# A minibinder against N-acetyl-alpha-D-glucosaminyl L-malate synthase

The starting design was a 65-residue minibinder that laid two helices and both terminal loops against its target, N-acetyl-alpha-D-glucosaminyl L-malate synthase.

Target sequence: MKILYTNFHANNGGGHVTYIVNLAKALARDHEITVAAPPTSRLYRYARAIPGVTVVDMLYTTRPSSWFKDRAKLRRLIKSGRFDIIHANGSADHKQVMLATLGMARRPRIVFTKHNDHPLSSFGHKLRVALATDHGIAVSDYVHGLMQHSPYSKRPITTIRHGIDTDFFAPPPAESLEKLRTLIFGEGWQGKLLLGSAGGTDYDKGWLDLVAAVAALPPEDKGRVLLMVAGDPPSEAKLARVRELGMIDQVRFPGLLDDVRASLASCHAGFVLSYREALSFACREIMALGLPALVTDAGGLPENVTDGVDGWIVPVRDVAAMTDKLRFMLDHPEKVREMGIRARETSLRDFNLQRFAAATVDVYQRTLDGRRAL

Starting binder: MSKKLSKEEKLKHYDKVIEFYEKLKEKYESSPGNKKVEEAYKELREKNRELGKAYAKASGYPFIR

The predicted pose of the binder on its target:
Amino acid sequence: MKILYTNFHANNGGGHVTYIVNLAKALARDHEITVAAPPTSRLYRYARAIPGVTVVDMLYTTRPSSWFKDRAKLRRLIKSGRFDIIHANGSADHKQVMLATLGMARRPRIVFTKHNDHPLSSFGHKLRVALATDHGIAVSDYVHGLMQHSPYSKRPITTIRHGIDTDFFAPPPAESLEKLRTLIFGEGWQGKLLLGSAGGTDYDKGWLDLVAAVAALPPEDKGRVLLMVAGDPPSEAKLARVRELGMIDQVRFPGLLDDVRASLASCHAGFVLSYREALSFACREIMALGLPALVTDAGGLPENVTDGVDGWIVPVRDVAAMTDKLRFMLDHPEKVREMGIRARETSLRDFNLQRFAAATVDVYQRTLDGRRAL
Amino acid sequence: MSKKLSKEEKLKHYDKVIEFYEKLKEKYESSPGNKKVEEAYKELREKNRELGKAYAKASGYPFIR
Repeated sequence: MKILYTNFHANNGGGHVTYIVNLAKALARDHEITVAAPPTSRLYRYARAIPGVTVVDMLYTTRPSSWFKDRAKLRRLIKSGRFDIIHANGSADHKQVMLATLGMARRPRIVFTKHNDHPLSSFGHKLRVALATDHGIAVSDYVHGLMQHSPYSKRPITTIRHGIDTDFFAPPPAESLEKLRTLIFGEGWQGKLLLGSAGGTDYDKGWLDLVAAVAALPPEDKGRVLLMVAGDPPSEAKLARVRELGMIDQVRFPGLLDDVRASLASCHAGFVLSYREALSFACREIMALGLPALVTDAGGLPENVTDGVDGWIVPVRDVAAMTDKLRFMLDHPEKVREMGIRARETSLRDFNLQRFAAATVDVYQRTLDGRRAL
Repeated sequence: MSKKLSKEEKLKHYDKVIEFYEKLKEKYESSPGNKKVEEAYKELREKNRELGKAYAKASGYPFIR
């Protein structure tokens, strides 16, 4: 198939970039892949590094001085490329795809992936469904439900959860763990429970709720837990809260890390305690590293975990429930190790890029077959 | 898809990570001041990215962080 990927983000692009790059990498051997992205974008740079992928500079701006030129460039690309599928990933690029394909006698089939839980009820969404959406992809059953209660319900919707690279996100050699733990957690880590996150230090990541949960442990257990929170260094207000809880010596802040594997894999368990999530790459990365995941029930986040098997599910901001899980982990270190083995098995079975790519191609094929049937 | 690296290739990577953390710790343990803390974070992130990219290149992973 000839496939065009679009994404409007001019800078980092977050999980949209991870999603597109993973698909392009997995499909480039057997399909003709074109990525149309802003030349300043992280997507543009990383897609150019993928063998066999064509990358085109494309802006999706709404400024009056350039929107006509941007539309005309995208329309020329679509006409000359003879794409079977256009796969749109953001609102601005989806809108430009709609405008660029307007009045085409034989337009490509258009697939749209919803990456987040943002509202879908606007008039702009009604237009994009009517004119530029042949199939919707939801990144979780939670997001599928949001799309089903929106204008997107007028189109087929398929849930396809994130694939991750389970060979890159794999446990380190056991020989490396002792030194890594010492360097990340300090000399006093021996015999303690080590939990980590790379989700960042924002309040809505819920790591302060976990700090409070450790502080609420019985006195004989409180000193037996060490936490690691990777991300931008926390504000003074957040550090003051950690000190108020008496936890300043039990939380490590290694800063923002581009490669989180060493820091996360040194832990006994990972956590993603967000107040809102569509699914979470971070949760799946934790499990692929061979760690059980402590997650909240926020949005699509619990869809990654089988409670009591490869992780734990707690209500959002439920400090008492978090303390109960910490007590379980302290009392059953052998069970935590076993659950980490299950988490790795789940990731190899269910989260692999080949399964993710195959499910996505199935949607493309079904969308093309639906065109012929009409 | 990424290539599965050998145990020896993985050990070589993690030995470099360990060596860098040890050097960073030694460098900043002898250097007082708040400006040194910010410099340590920047240096850690830069080296972490460099080593992560090298591992990604060896495995064919499109390192996007």

The binder's first helix followed the target from Pro172 to Leu183. Its second crossed the target loop containing Leu257, Asp258 and Asp259, and its tail reached target Val21 and Tyr46. All structures, and every judgment of whether binding rose, fell or held, were computed rather than measured. Each variant was built on the incumbent, the best design at the time, and compared with it.

## L11K/E19K/K23E

In the binder's first helix, Leu11 rested on target Pro173, while Glu19 and Lys23 had no lasting contacts. The predicted verdict was a severely impaired binder. No reliable pose emerged, so contacts could not explain the loss.

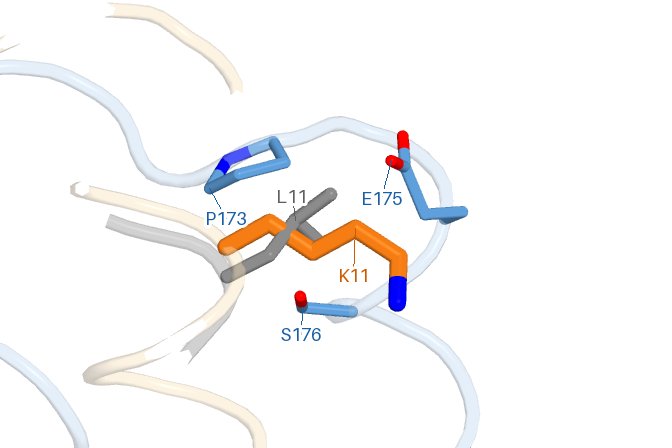
L11K near target Pro173, Glu175 and Ser176, with the old side chain gray, the new one orange and target residues blue. Each close-up shows one of several predicted models, with close polar atoms joined by dashes; the text goes by what most predictions agree on, which may be fewer bonds.

## G52K/P62V/I64E

Gly52 in the binder's second helix grazed target Phe168 and Asp259. In the tail, Pro62 lay against target Val21 and Lys25, and Ile64 against target Tyr46. With these swaps, predicted binding went down sharply. The variant could not be placed with confidence; lysine may have crowded the space glycine left.

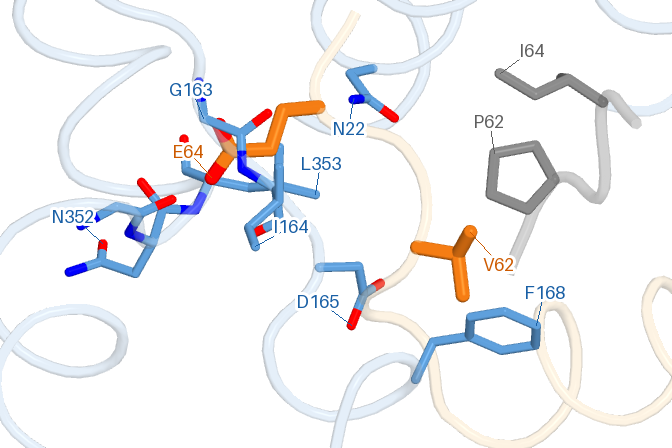
I64E and P62V overlaid on the earlier pose, near target Asn22, Asp165 and Phe168.

## N48D/Y55W/F63Y

Binder Asn48, in the second helix, hydrogen-bonded to the backbone of target Asp258 and Asp259, residues that tail Phe63 also touched. Binder Tyr55 met target Phe168 and Arg261. For this variant, modelled binding strength shrank greatly, leaving no dependable pose. Aspartate cannot donate asparagine's hydrogen bonds, a plausible cause that was not isolated.

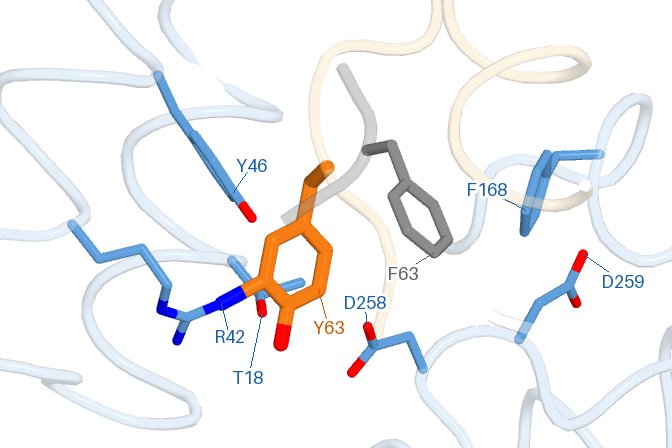
F63Y among target Tyr46, Phe168, Asp258 and Asp259.

## M1S/E22K/F63K

The binder's terminal Met1 touched target Ala26, Leu353 and Gln354, its first-helix Glu22 met target Leu183, and its Phe63 lay on target Asp258 and Asp259. The computed verdict was a much poorer binder. Its placement was uncertain, though losing two hydrophobic side chains may have mattered.

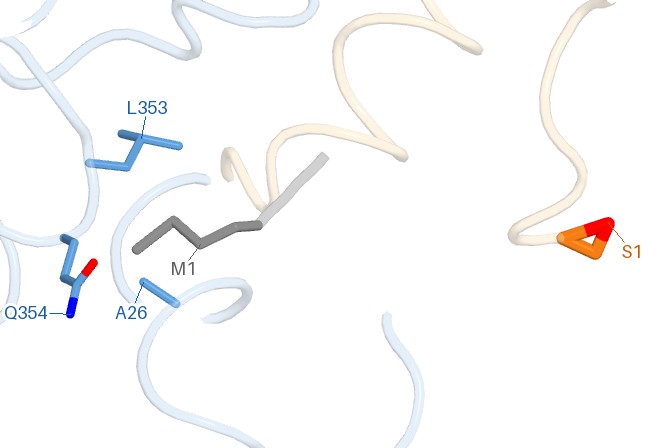
M1S overlaid on the earlier pose, beside target Ala26, Leu353 and Gln354.

## M1S/L11W/I18L

Here the Met1 swap joined two in the binder's first helix, where Leu11 touched target Pro173 and Ile18 nestled among target Lys179, Leu180 and Leu183. Expected binding went far down, and no convincing pose was found. Tryptophan's bulk or leucine's different branching may have unseated the helix.

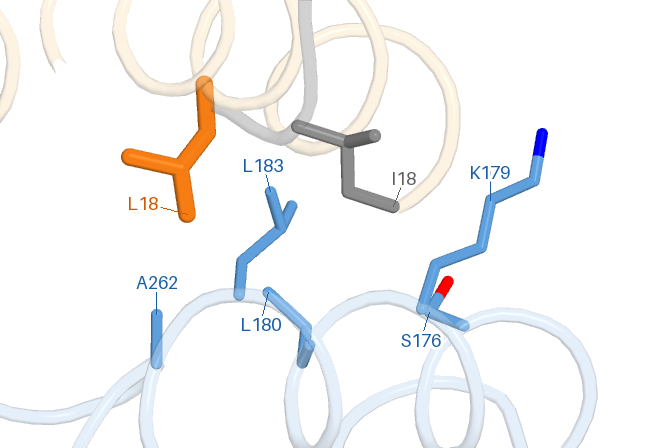
I18L overlaid on the earlier pose, beside target Lys179, Leu180 and Leu183.

## K3N/L44I/Y61R

Binder Lys3 brushed target Asp167, second-helix Leu44 leaned on target Leu257, and tail Tyr61 covered target Asp165 and Phe168. For this variant, predicted binding strength shrank.

Binder Arg61 formed salt bridges with target Asp165 and Asp167, but left Phe168 and sat near the target's positive Lys25. On the binder, Ile44 made only glancing contacts, Asn3 made no steady ones, and Met1 lost its packing. The new charge pairs apparently could not repay these losses.

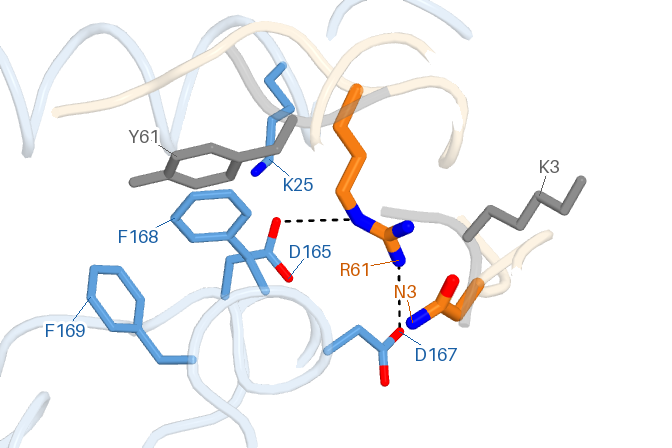
Y61R and K3N near target Lys25, Asp165, Asp167 and Phe168.

## L11K/K35P/V37T

Binder Leu11 sat on target Pro173, while Lys35 and Val37, in the loop between the binder's helices, had no stable partners. The predicted verdict was a greatly improved binder, which replaced the starting design as incumbent.

Binder Lys11 lay against target Glu175 and binder Pro35 against target Pro254; Thr37 stayed free. Binder Pro32 reached target Leu183, and binder Tyr41 and Arg45 hydrogen-bonded to the target's Leu256 backbone, although binder Lys7 lost its salt bridge. Proline may have stiffened the loop in a useful shape, but no swap was tested alone. L11K, earlier part of a losing variant, was evidently tolerable here.

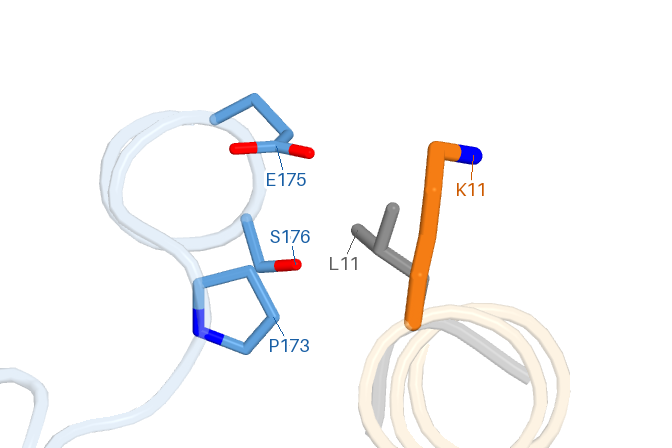
L11K beside target Pro173, Glu175 and Ser176.

## K11I/I18V/F63I

In the new incumbent, Lys11 touched target Glu175, and Ile18 met target Ser176, Lys179, Leu180 and Leu183. Binder Phe63 now sat among target Thr18, Val21, Asn22 and Tyr46. With these swaps, computed binding went down steeply.

Binder Ile11 touched target Pro173 and Glu175, but Val18 kept only target Lys179, and Ile63 met only target Tyr46 and Asp258. The smaller side chains at 18 and 63 probably underfilled their sites.

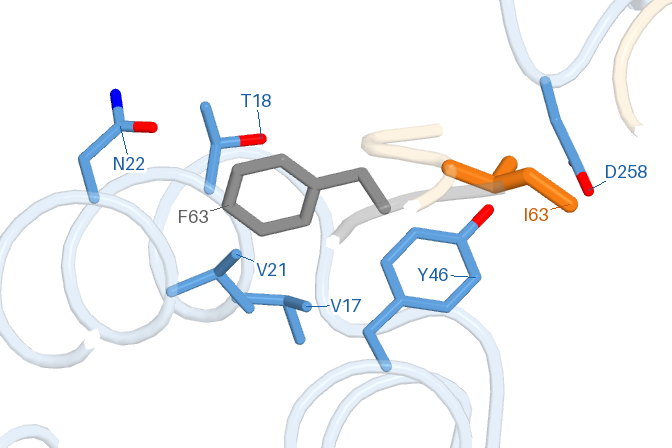
F63I among target Thr18, Val21, Asn22, Tyr46 and Asp258.

## S2N/N48Q/G60L

These binder residues all made hydrogen bonds: Ser2 to target Asp165, Asn48 to the target backbone at Asp258 and Asp259, and tail Gly60, through its own backbone, to target Lys25. Modelled binding strength shrank drastically, with no trustworthy pose. Longer side chains or reduced tail flexibility may have spoiled the bonding geometry.

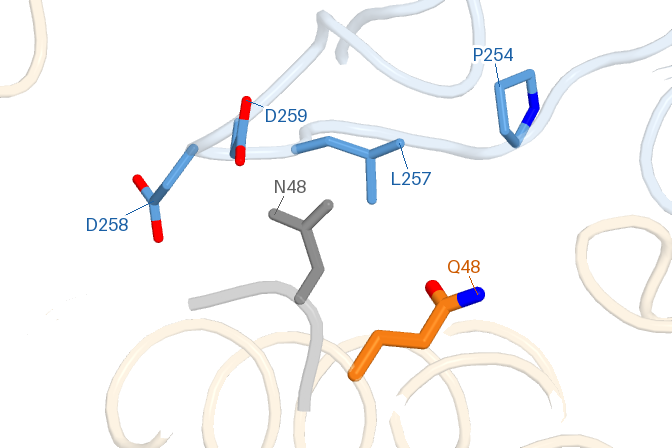
N48Q overlaid on the earlier pose, near target Leu257, Asp258 and Asp259.

## K4N/R45W/P62E

Binder Lys4 skimmed target Asp167, second-helix Arg45 bonded to the target's Leu256 backbone, and tail Pro62 met target Val21 and Lys25. The computed verdict was a far weaker binder. Its pose was unresolved; the added net negative charge may have suited this aspartate-rich surface poorly.

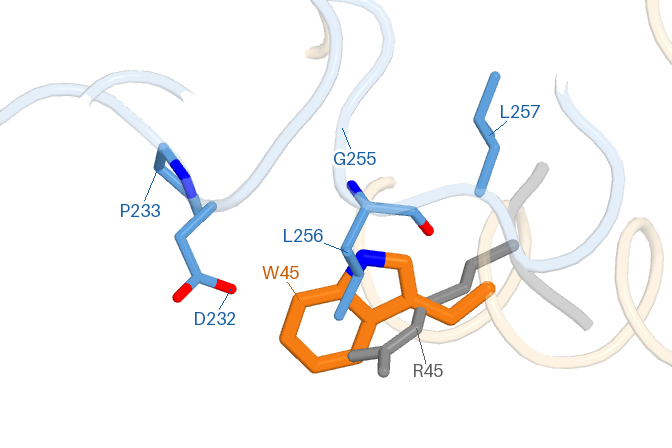
R45W near target Pro233, Gly255, Leu256 and Leu257.

## G33A/N48T/Y55W

Gly33 in the binder's connecting loop shared a backbone hydrogen bond with target Phe253. Binder Asn48 held target Leu257 through Asp259, and binder Tyr55 met target Phe168 and Arg261. Predicted binding went down markedly.

Ala33 only grazed target Phe253, and Thr48 touched target Asp259 without the former hydrogen bonds. Trp55 kept tyrosine's partners, but binder Tyr61 lost target Asp165 and Phe168. The missing bonds to target backbone likely contributed.

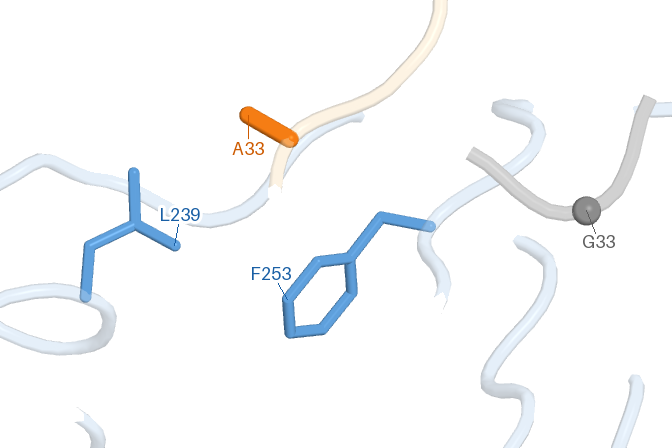
G33A near target Leu239 and Phe253, with the old binder overlaid on the new pose.

## K10A/E22N/Y61E

In the binder's first helix, Lys10 touched target Pro173 and Glu22 touched target Leu183. Tail Tyr61 covered target Asp165, Phe168 and Phe169. Expected binding strength shrank severely, and no clear pose remained. Glutamate at 61 may have traded aromatic packing for repulsion from target Asp165.

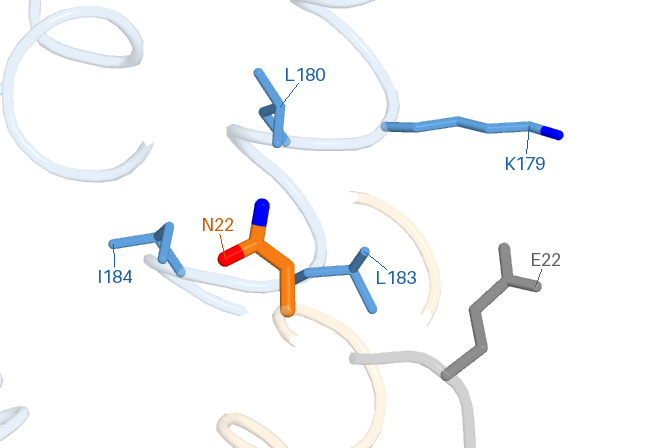
E22N overlaid on the earlier pose, near target Lys179, Leu180, Leu183 and Ile184.

## E19K/E29K/Y41R

Binder Glu19 and connecting-loop Glu29 had no persistent contacts. Second-helix Tyr41 touched target Pro233 and Gly255 and bonded to the target's Leu256 backbone. The predicted verdict was an improved binder, and it became the incumbent.

Arg41 kept only target Pro233, and neither lysine found a steady partner. Binder Lys4, Asn34 and Leu44 gained packing against target Asp167, Arg252 and Pro254 respectively, while binder Arg45 lost its bond to target backbone. The swapped residues' contacts did not explain the gain; extra positive charge may have complemented the acidic site at longer range.

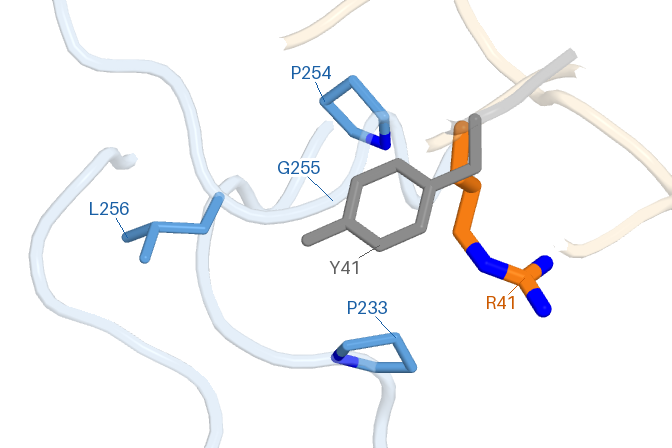
Y41R beside target Pro233, Pro254, Gly255 and Leu256.

## Y14V/P35V/F63N

Tyr14 in the binder's first helix lay on target Pro172, Pro173 and Ala262. Binder Pro35 met target Pro254, and binder Phe63 filled the site by target Val21 and Tyr46. Computed binding went down heavily, without a credible pose. Removing two aromatic rings and a proline probably sacrificed packing at several points.

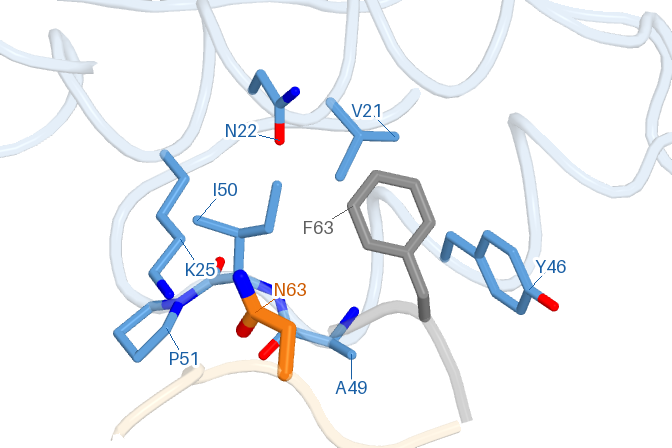
F63N overlaid on the earlier pose, near target Val21, Asn22 and Tyr46.

## The best design: L11K/E19K/E29K/K35P/V37T/Y41R

The best design carried L11K/K35P/V37T and E19K/E29K/Y41R forward and was predicted to bind far better than the start, with a confidently modelled interface.

Final binder: MSKKLSKEEKKKHYDKVIKFYEKLKEKYKSSPGNPKTEEARKELREKNRELGKAYAKASGYPFIR

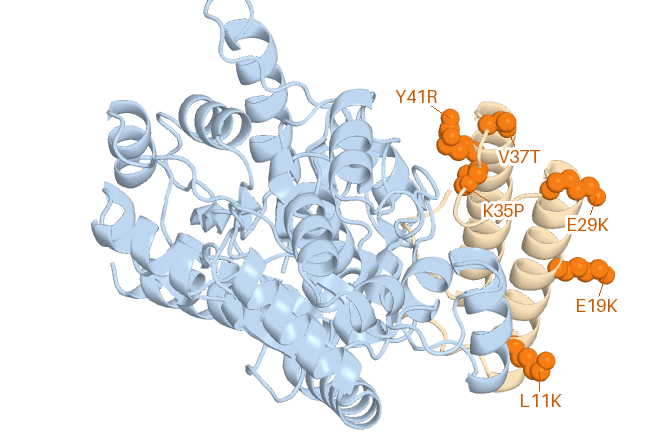
The final complex, with the target pale blue, the binder pale orange and side chains differing from the start as orange spheres.

## What the predictions favored

Because swaps came in groups, preferences at single positions remained inferences. The predictions favored binder aromatics at 14, against target Pro172 and Pro173; at 55 and 61, around target Phe168; and at 63, beside target Val21 and Tyr46. Binder Ile18 and Tyr21 covered target Leu180 and Leu183, and binder Leu44 covered target Leu257.

Along the target's acidic loop, they favored binder Asn48, a short amide bonding to backbone, and binder Arg45, pairing with target Asp258. Gains accompanied proline at 35, with Gly33 retained, and a more positive binder overall. Changes to avoid, by these predictions, were shrinking the hydrophobic anchors, replacing Asn48, and exchanging the tail's aromatics for charged residues, even when salt bridges formed.